Scientist: The target is an insect peptidylprolyl isomerase: MVKKTLQGGVAIEDLKIGNGPVAKPGRMVSVYYIGRLKQNNKSFDSTQQGPGFKFRLGSNEVIKGWDLGVAGMKVGGKRKIVCPPHMAYGSKGSPPVIPPNSTLVFEVELKGVN
The starting antibody Fv is: VH: QVQLVQSGAEVKKPGSSVKVSCKASGYSFRVSWIHWVRQAPGQGLEWMGVIFQGLGVQDYNQRFKGRVTITADESTSTAYMELSSLRSEDTAVYYCARLQIFTRAFNYWGQGTLVTVSS VL: DIVMTQTPLSLSVTPGQPASISCRSSRSLLDSGGTNDLHWYLQKPGQSPQLLIYKASSLAIGVPDRFSGSGSGTDFTLKISRVEAEDVGVYYCSQFLELPLTFGQGTKLEIK

Predicted structure:
């Protein structure tokens, strides 16, 4: 398993390499995920069933850490993505569930690329 | 398919309380933001409060001065909003809505529950 | 509280013509990551609100591309390039940068 640090300090670790289409900027992707606060390991959001959460990669529709961290995944893959605050919700957080200056940890499974 | 289904319309007298339910299906309620928003006849939208059961978070709009209580039952995937000491100006359609963390916007809304407060 | 002000409050448009709605916030909605916490909803007659645009300019799933959003900081615009009959309703902007969540007063769009 290879751990990488991407731009802005975003850390990724592939838990499983997929064998399907690659998530590229500009493409619609569908994911399952669990997001947790690093400080207490409590989940603040998830999508783990149904058609998944869909977004256009690289289009600022999600936090910056996701636009960087999901890129390059292949369908069927699972990736841990650690987003420092400035690549997530920064000094303001996302009240009331994400405090200021929170590092977020995600496990993301790529379900589809369109 | 994600759906939010609310309880039926109610007619209440001033000074009483109303409890509106919002049943979630098609997703995990435990890790979902459920907000309550109301709309008086011919008026705009007014945020009432939020619950996020998985983190034990509740927050209320101070305009209701402690008259609103939002709760949830994980076993039935149902959120509740109770408004006490009802006044005629509380006549409104009451909506529940799920917020998505990345968009920070309401991606699913209940059908609304009309509460009429009449003397 | 962040105050959201919409103009105009009412808009009457000939089908096929463009429409533009402004939303102004009392404080900047731009976060440190460079995204704006400004969202647009449409409430069609007799229906619940539906999300049109989030983060100022991103279209929600299923929203036609004749809708667009722009702006940053305190001044935002929703545009419809060619108004259709199904676009009738009340448009609301909103923010959730801070609690309490607040909405604009609404802009009623009608077909003339």
């Amino acid at each position: 398993m290879v751990k990488k640090t991407l731009q802005g300090g975003v850390a990724i670790e592939d838990l499983k390499i997929g064998n399907g289409p690659v998530a590229k900027p500009g493409r619609m992707v569908s994911v399952y995920y669990i997001g947790r606060l690093k400080q207490n390991n409590k989940s603040f959001d998830s999508t783990q069933q149904g058609p998944g959460f869909k977004f256009r990669l690289g289009s600022n529709e999600v936090i910056k850490g996701w636009d960087l961290g999901v890129a390059g995944m292949k369908v069927g893959g699972k990736r841990k993505i650690v987003c420092p605050p400035h690549m997530a919700y920064g000094s303001k957080g996302s009240p009331p569930v994400i405090p200021p200056n929170s590092t977020l940890v995600f496990e993301v499974e790529l379900k589809g690329v369109n | 398919q994600v759906q939010l289904v609310q309880s039926g319309a109610e007619v209440k007298k001033p000074g009483s309380s109303v409890k509106v339910s919002c049943k979630a299906s098609g997703y995990s309620f435990r890790v979902s933001w459920i907000h309550w928003v109301r709309q008086a006849p011919g008026q705009g939208l007014e945020w009432m409060g939020v619950i996020f059961q998985g983190l034990g978070v509740q927050d209320y709009n101070q305009r209701f001065k402690g008259r609103v209580t939002i709760t949830a039952d994980e076993s039935t995937s149902t959120a509740y909003m109770e408004l006490s000491s009802l006044r005629s100006e509380d006549t409104a359609v009451y909506y529940c809505a799920r917020l998505q963390i990345f968009t920070r916007a309401f991606n699913y809304w209940g059908q609304g529950t009309l509460v009429t407060v009449s003397s | 509280d962040i105050v959201m002000t919409q103009t105009p409050l009412s808009l009457s448009v000939t089908p096929g013509q463009p429409a533009s709605i402004s939303c102004r916030s009392s404080r900047s909605l731009l976060d440190s990551g460079g995204t704006n916490d400004l969202h647009w909803y449409l409430q069609k007659p007799g229906q619940s609100p539906q999300l049109l645009i989030y983060k100022a300019s991103s279209l929600a799933i299923g929203v036609p591309d004749r809708f667009s959003g722009s702006g940053s900081g305190t001044d935002f615009t929703l545009k419809i390039s060619r108004v259709e009959a199904e676009d009738v309703g009340v448009y609301y902007c909103s923010q959730f940068l801070e609690l309490p969540l607040t909405f604009g007063q609404g802009t009623k769009l009608e077909i003339k």
Where does it sit?

Colleague: Numbering runs sequentially along each chain; H: and L: mark antibody residues, and unprefixed residues are the target's. CDR-H3 enters a pocket lined by Y33, F53, V62, I63 and W66. The other heavy loops meet K42–S46 and P95–V97, and the light chain lies near N60–K64. Every structure and binding effect here is computed, not measured.

Scientist: The first variant has H:S28→Y, H:R98→I, H:R104→E and L:S32→P. H:R98 pairs with D45, H:R104 hydrogen-bonds to S94, and the serines contribute little contact. How does binding respond?

Colleague: Predicted binding suffers badly, and no reliable pose emerges. Losing both arginines' polar contacts may be responsible.

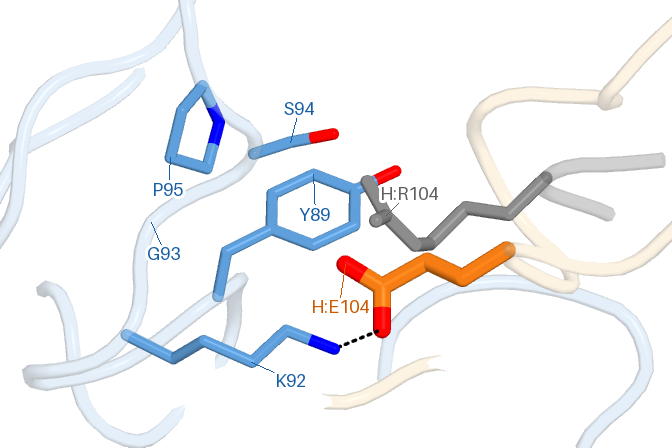
H:R104→E near S94 and P95, with the old side chain gray, the new one orange and target residues blue. In every panel, a dashed line is a polar contact in that particular model; the description keeps to bonds found in a majority of the models.

Scientist: Do H:F102→G, L:T35→L and L:F96→Y improve complementarity? H:F102 occupies the pocket, L:T35 grazes N60, and L:F96 grazes P95 and P96.

Colleague: No, predicted binding is far worse, with no dependable placement. Glycine presumably leaves the hydrophobic pocket empty.

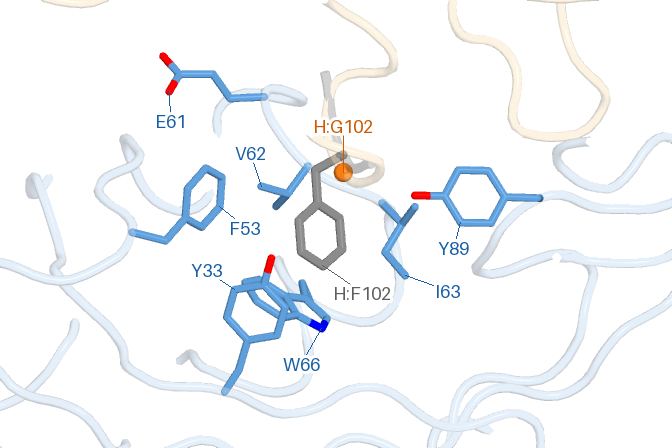
H:F102→G with Y33, F53 and W66.

Scientist: Is the target held less tightly after H:F102→R, L:Y54→R and L:K55→N? Besides the pocket residue, these replace a hydrogen-bond partner of E61 and a lysine skimming N60–I63.

Colleague: Yes, less tightly by prediction, and the pose is uncertain. Burying a charge among nonpolar side chains is probably costly.

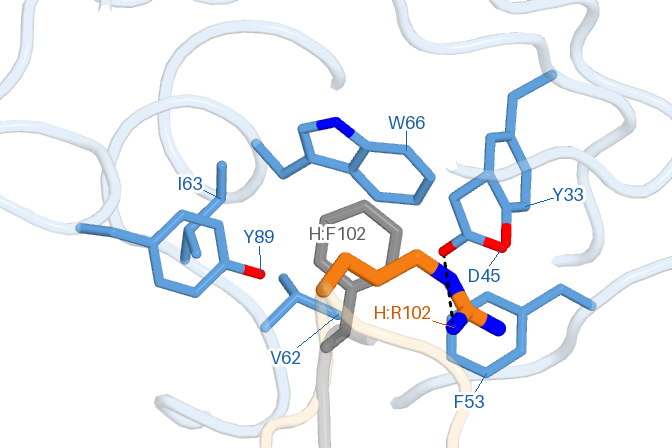
H:F102→R with F53, I63 and W66.

Scientist: Should I prioritize H:V31→A, H:L55→P, H:R98→L and L:S58→F? H:V31 touches D45 and S46, H:L55 meets K42, F44 and V97, H:R98 pairs with D45, and L:S58 grazes E61.

Colleague: No, expected binding falls, without a trustworthy pose. Proline may distort CDR-H2, and leucine cannot form the salt bridge.

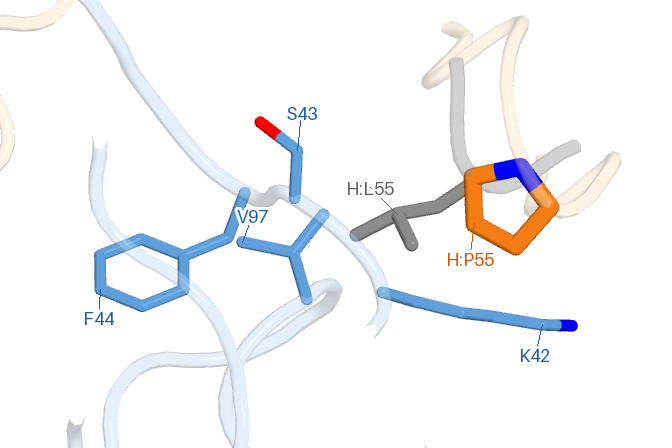
H:L55→P with K42, F44 and V97.

Scientist: Would H:Y27→H, H:V31→P and H:F102→Y destabilise the complex? The old residues brush Q49, touch D45 and S46, and fill the pocket, respectively.

Colleague: Yes, severely in the prediction, which settles on no pose. The pocket may dislike a hydroxyl, or proline may disturb CDR-H1.

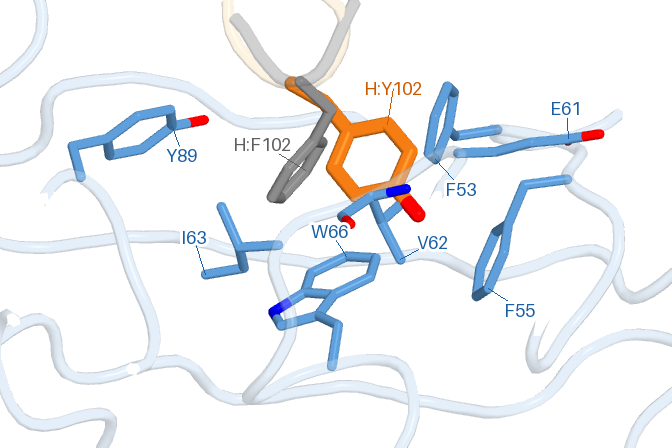
H:F102→Y overlaid on the earlier design's pose, with F53, I63 and W66.

Scientist: Rate H:R104→S, L:S58→T and L:L99→F for affinity. The originals bond to S94, graze E61 and rest against P96.

Colleague: Negative, the prediction says, with the placement unresolved. Serine may be too short to reach S94. The starting design remains the baseline.

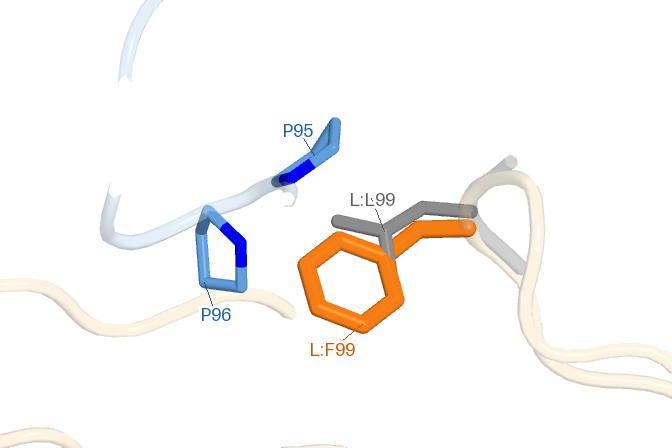
L:L99→F overlaid on the earlier design's pose, with P95 and P96.

Scientist: What is the effect of H:S32→H, H:F102→I and L:S32→Y? H:S32 has no stable contact, H:F102 fills the pocket, and L:S32 skims G90 and S91.

Colleague: Predicted binding improves, making this the baseline. H:I102 keeps most pocket contacts and adds a backbone hydrogen bond to D45, L:Y32 lies against G90, and H:H32 makes no lasting contact. The pocket seems not to require an aromatic ring.

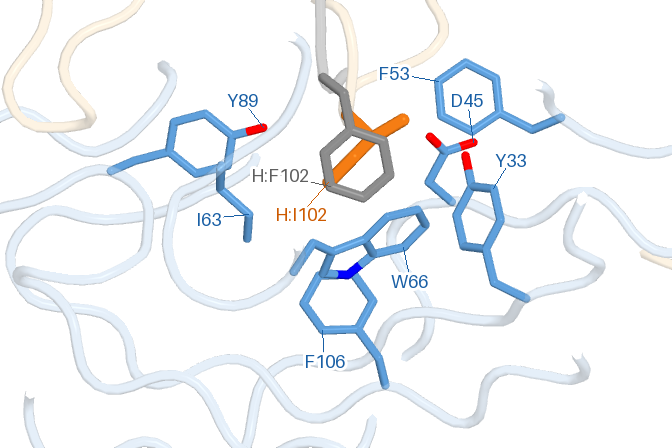
H:F102→I with Y33, D45, F53 and W66.

Scientist: Do H:Q100→L, H:I101→Q and L:T35→R improve the fit? H:Q100 hydrogen-bonds to Y33 and T47. H:I101 contacts F44, S94 and I98, and its backbone bonds to D45 and Y89. L:T35 now touches N60.

Colleague: Yes, predicted binding improves greatly, and all three enter the baseline. H:Q101 keeps much of the packing while its side chain bonds to Y89 and S94. L:R35 stretches along N60–I63, bonding to N60 and the V62 backbone. These bonds plausibly outweigh those given up by H:L100, which only grazes the target.

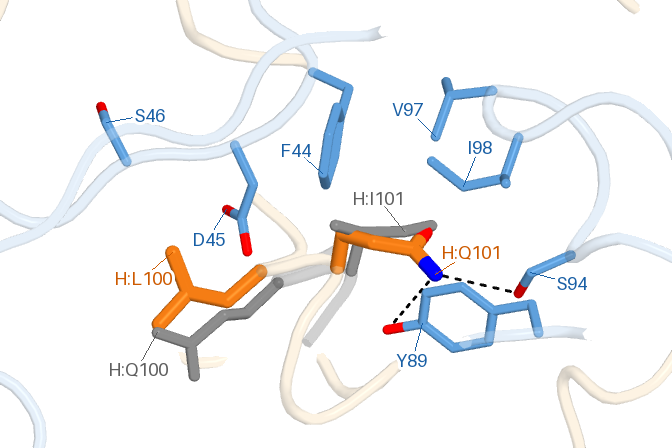
H:I101→Q and H:Q100→L with F44, D45, Y89 and S94.

Scientist: Does the grip loosen with H:Y27→N, H:G54→A and L:Y32→M? H:Y27 brushes Q49, H:G54 brushes K42, and L:Y32 covers H86, Y89 and G90.

Colleague: Yes, the modelled grip is much weaker. H:N27 gains a hydrogen bond to Q49 and H:A54 grazes S43, but L:M32 loses H86. A flat ring may cover that loop better.

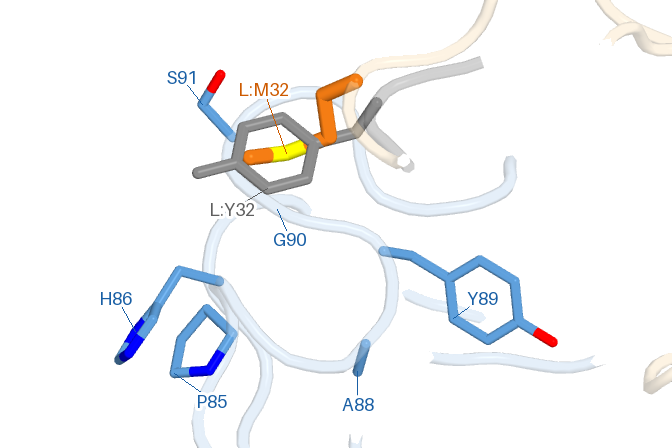
L:Y32→M with H86, Y89 and G90.

Scientist: Are H:G54→E, H:V57→I and L:S58→I worth prioritizing? H:G54 skims K42, H:V57 meets P96 and V97, and L:S58 skims E61.

Colleague: Yes, expected binding rises, and this becomes the baseline. H:E54 settles against K42 and S43, H:I57 keeps both partners, and L:I58 leans on E61. Larger side chains probably fill gaps at the rim.

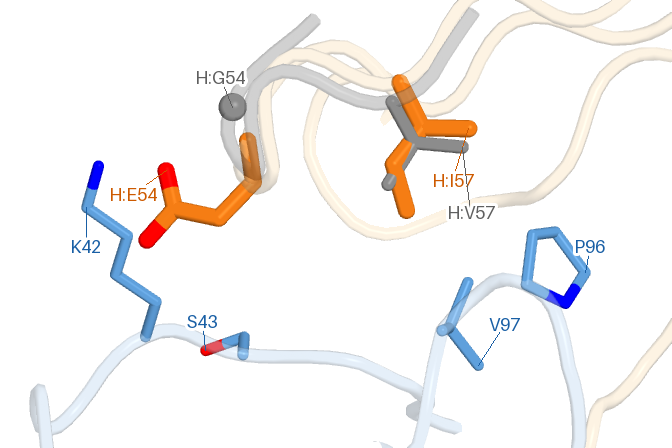
H:V57→I and H:G54→E with K42, S43, P96 and V97.

Scientist: Would H:F52→H, H:G56→D, H:I102→M and H:R104→A unsettle the complex? H:F52 meets F44 and V97, and H:G56 has no partner. H:I102 sits in the pocket, bonded to D45, and H:R104 bonds to S94 and the P95 backbone.

Colleague: Yes, it is predicted to be less stable. H:H52 gains a bond to the F44 backbone, and H:D56 stays clear. H:M102 occupies the pocket without the D45 bond, and H:A104 loses both of its bonds, which likely outweighs the gain.

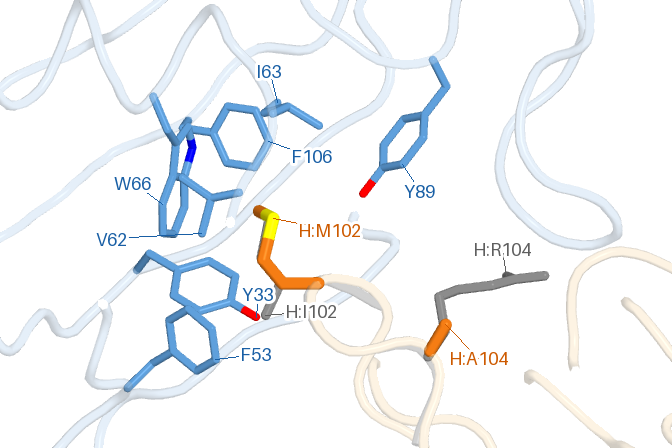
H:I102→M and H:R104→A with F53, V62, W66 and Y89.

Scientist: How do H:Y27→L, H:L55→F, H:L100→V and H:I102→L rate? H:Y27 now rests on Q49, H:L55 meets K42, F44 and V97, H:L100 grazes the pocket's edge, and H:I102 sits inside.

Colleague: Negative for predicted affinity. H:F55 reaches more residues and H:R98 regains its salt bridge, but the Q49 contact and position 102's D45 bond vanish. Those losses may matter, though no mutation is isolated.

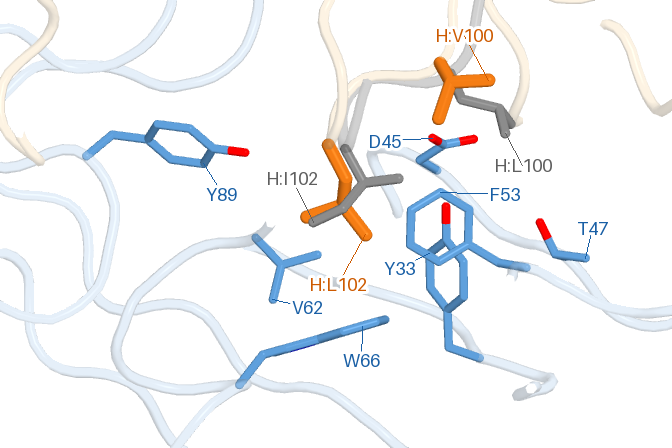
H:I102→L and H:L100→V with Y33, D45, F53 and W66.

Scientist: Characterise H:S28→N, H:V31→I, H:W33→A and H:G56→D. H:S28 grazes S46 and Q48, H:V31 touches S43, H:W33 lies on P96 and V97, and H:G56 is free.

Colleague: Favourable: predicted binding improves, and the baseline takes all four. H:I31 adds I34, while the other three make no persistent contact. Neighbouring H:H32 now hydrogen-bonds to S46, so removing the bulky tryptophan may let CDR-H1 resettle.

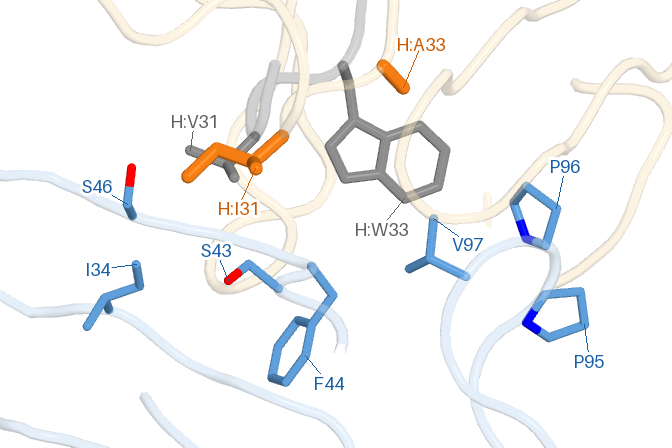
H:V31→I and H:W33→A with I34, S43, P96 and V97.

Scientist: Is complementarity better with H:H32→Q, H:R104→Q and L:R35→V? The originals bond to S46, to S94 and P95, and to N60 and V62.

Colleague: No, computed binding worsens sharply. H:Q32 and L:V35 disengage, H:Q104 keeps the S94 bond but not the P95 one, and H:Q101 loses Y89. Valine presumably lacks both the reach and the donors for the N60 loop.

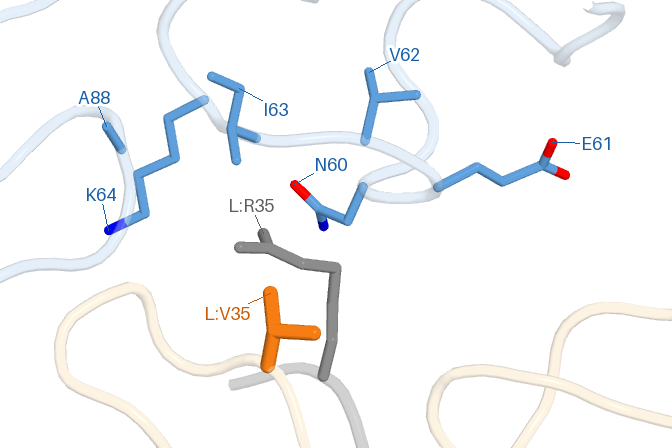
L:R35→V with N60, E61, V62 and I63.

Scientist: Is binding looser after H:E54→R, L:G33→N and L:Y54→L? H:E54 touches K42 and bonds to the S43 backbone, L:G33's backbone bonds to N60, and L:Y54 skims F53 and K54.

Colleague: Yes, far looser in the model. H:R54 only grazes K42, perhaps repelled by its like charge. L:N33 trades N60 for K64 and the A88 backbone, possibly shifting the loop, and L:L54 touches E61.

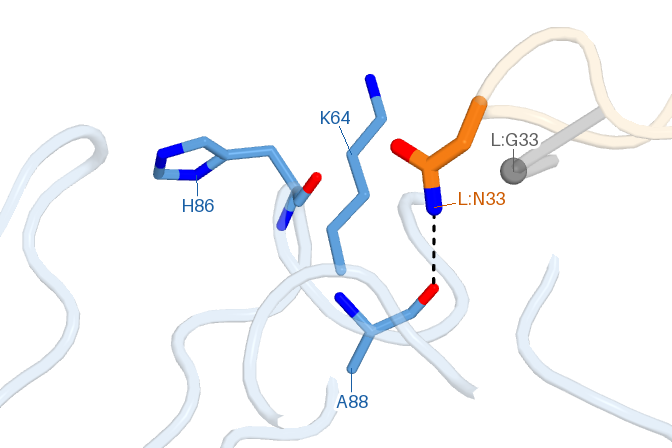
L:G33→N with K64, H86 and A88.

Scientist: Should H:H32→F, H:I102→L and L:G34→H get priority? H:H32 touches D45 and bonds to S46, H:I102 holds the pocket, and L:G34 brushes N60.

Colleague: There is no particular reason to, as predicted binding is about unchanged and the baseline stays. H:F32 touches S46 without the bond, and L:H34 still just brushes N60. H:L102 keeps the D45 bond this time, suggesting that leucine can serve in the pocket.

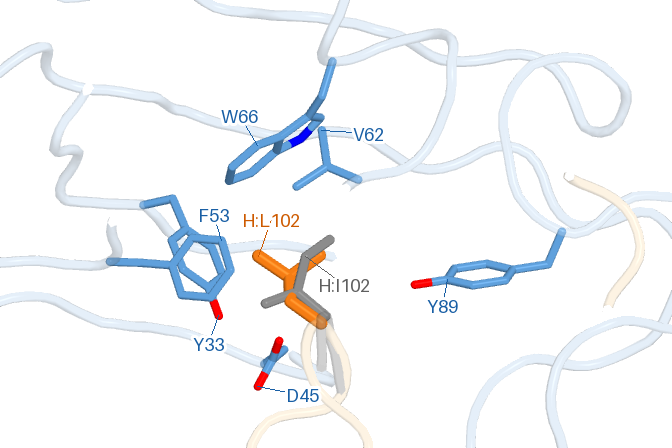
H:I102→L with Y33, D45, F53 and W66.

Scientist: Would H:H32→L, H:L100→W and L:Y32→S destabilise the complex? H:H32 meets D45 and S46, H:L100 grazes the pocket's edge, and L:Y32 covers H86, Y89 and G90.

Colleague: Yes, the predicted destabilisation is large. H:W100 bonds to Y33 and T47, but H:L32 disengages, L:S32 keeps only a bond to the Y89 backbone, and H:Q101 loses Y89. The new bonds apparently cannot offset the lost packing.

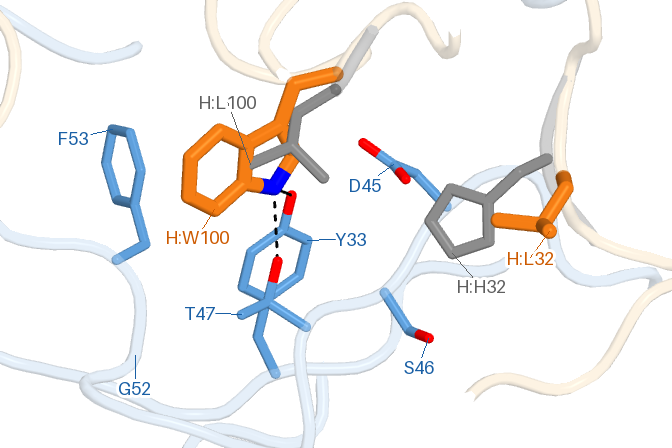
H:L100→W and H:H32→L with Y33, S46, T47 and F53.

Scientist: Which design is best overall?

Colleague: The baseline completed by H:S28→N, H:V31→I, H:W33→A and H:G56→D, which has a confidently modelled interface and far better predicted binding than the start: VH: QVQLVQSGAEVKKPGSSVKVSCKASGYNFRIHAIHWVRQAPGQGLEWMGVIFQELDIQDYNQRFKGRVTITADESTSTAYMELSSLRSEDTAVYYCARLLQITRAFNYWGQGTLVTVSS VL: DIVMTQTPLSLSVTPGQPASISCRSSRSLLDYGGRNDLHWYLQKPGQSPQLLIYKASILAIGVPDRFSGSGSGTDFTLKISRVEAEDVGVYYCSQFLELPLTFGQGTKLEIK

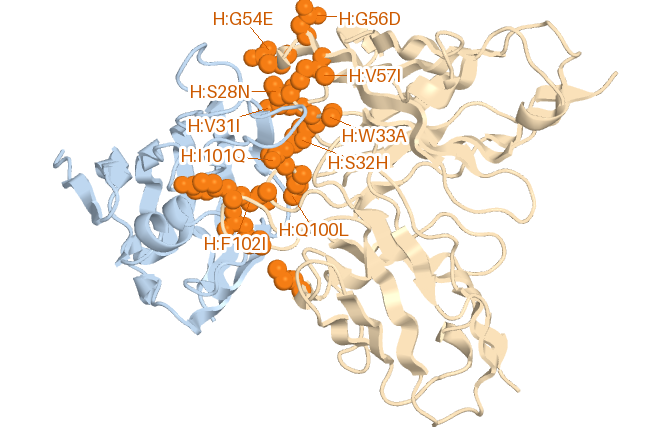
The whole final complex, with the target pale blue, the binder pale orange and side chains that differ from the start as orange spheres.

Scientist: What does this target want from a binder?

Colleague: The mutations came in groups, so each preference is an inference. The predictions favor a branched aliphatic side chain at H:102 for the F53, V62 and W66 pocket, with its backbone bonded to D45. Around it they favor long hydrogen-bonding side chains: H:Q101 for Y89 and S94, H:R104 for S94 and P95, and L:R35 for N60 and V62. Rings suit L:32 against H86, Y89 and G90, and H:32 against S46. Hydrophobic H:F52, H:L55 and H:I57 cover F44, P96 and V97, with acidic H:E54 beside K42.

They disfavor glycine, arginine or tyrosine at H:102, shortening the arginines at H:104 and L:35, a positive charge at H:54, and prolines in the contact loops.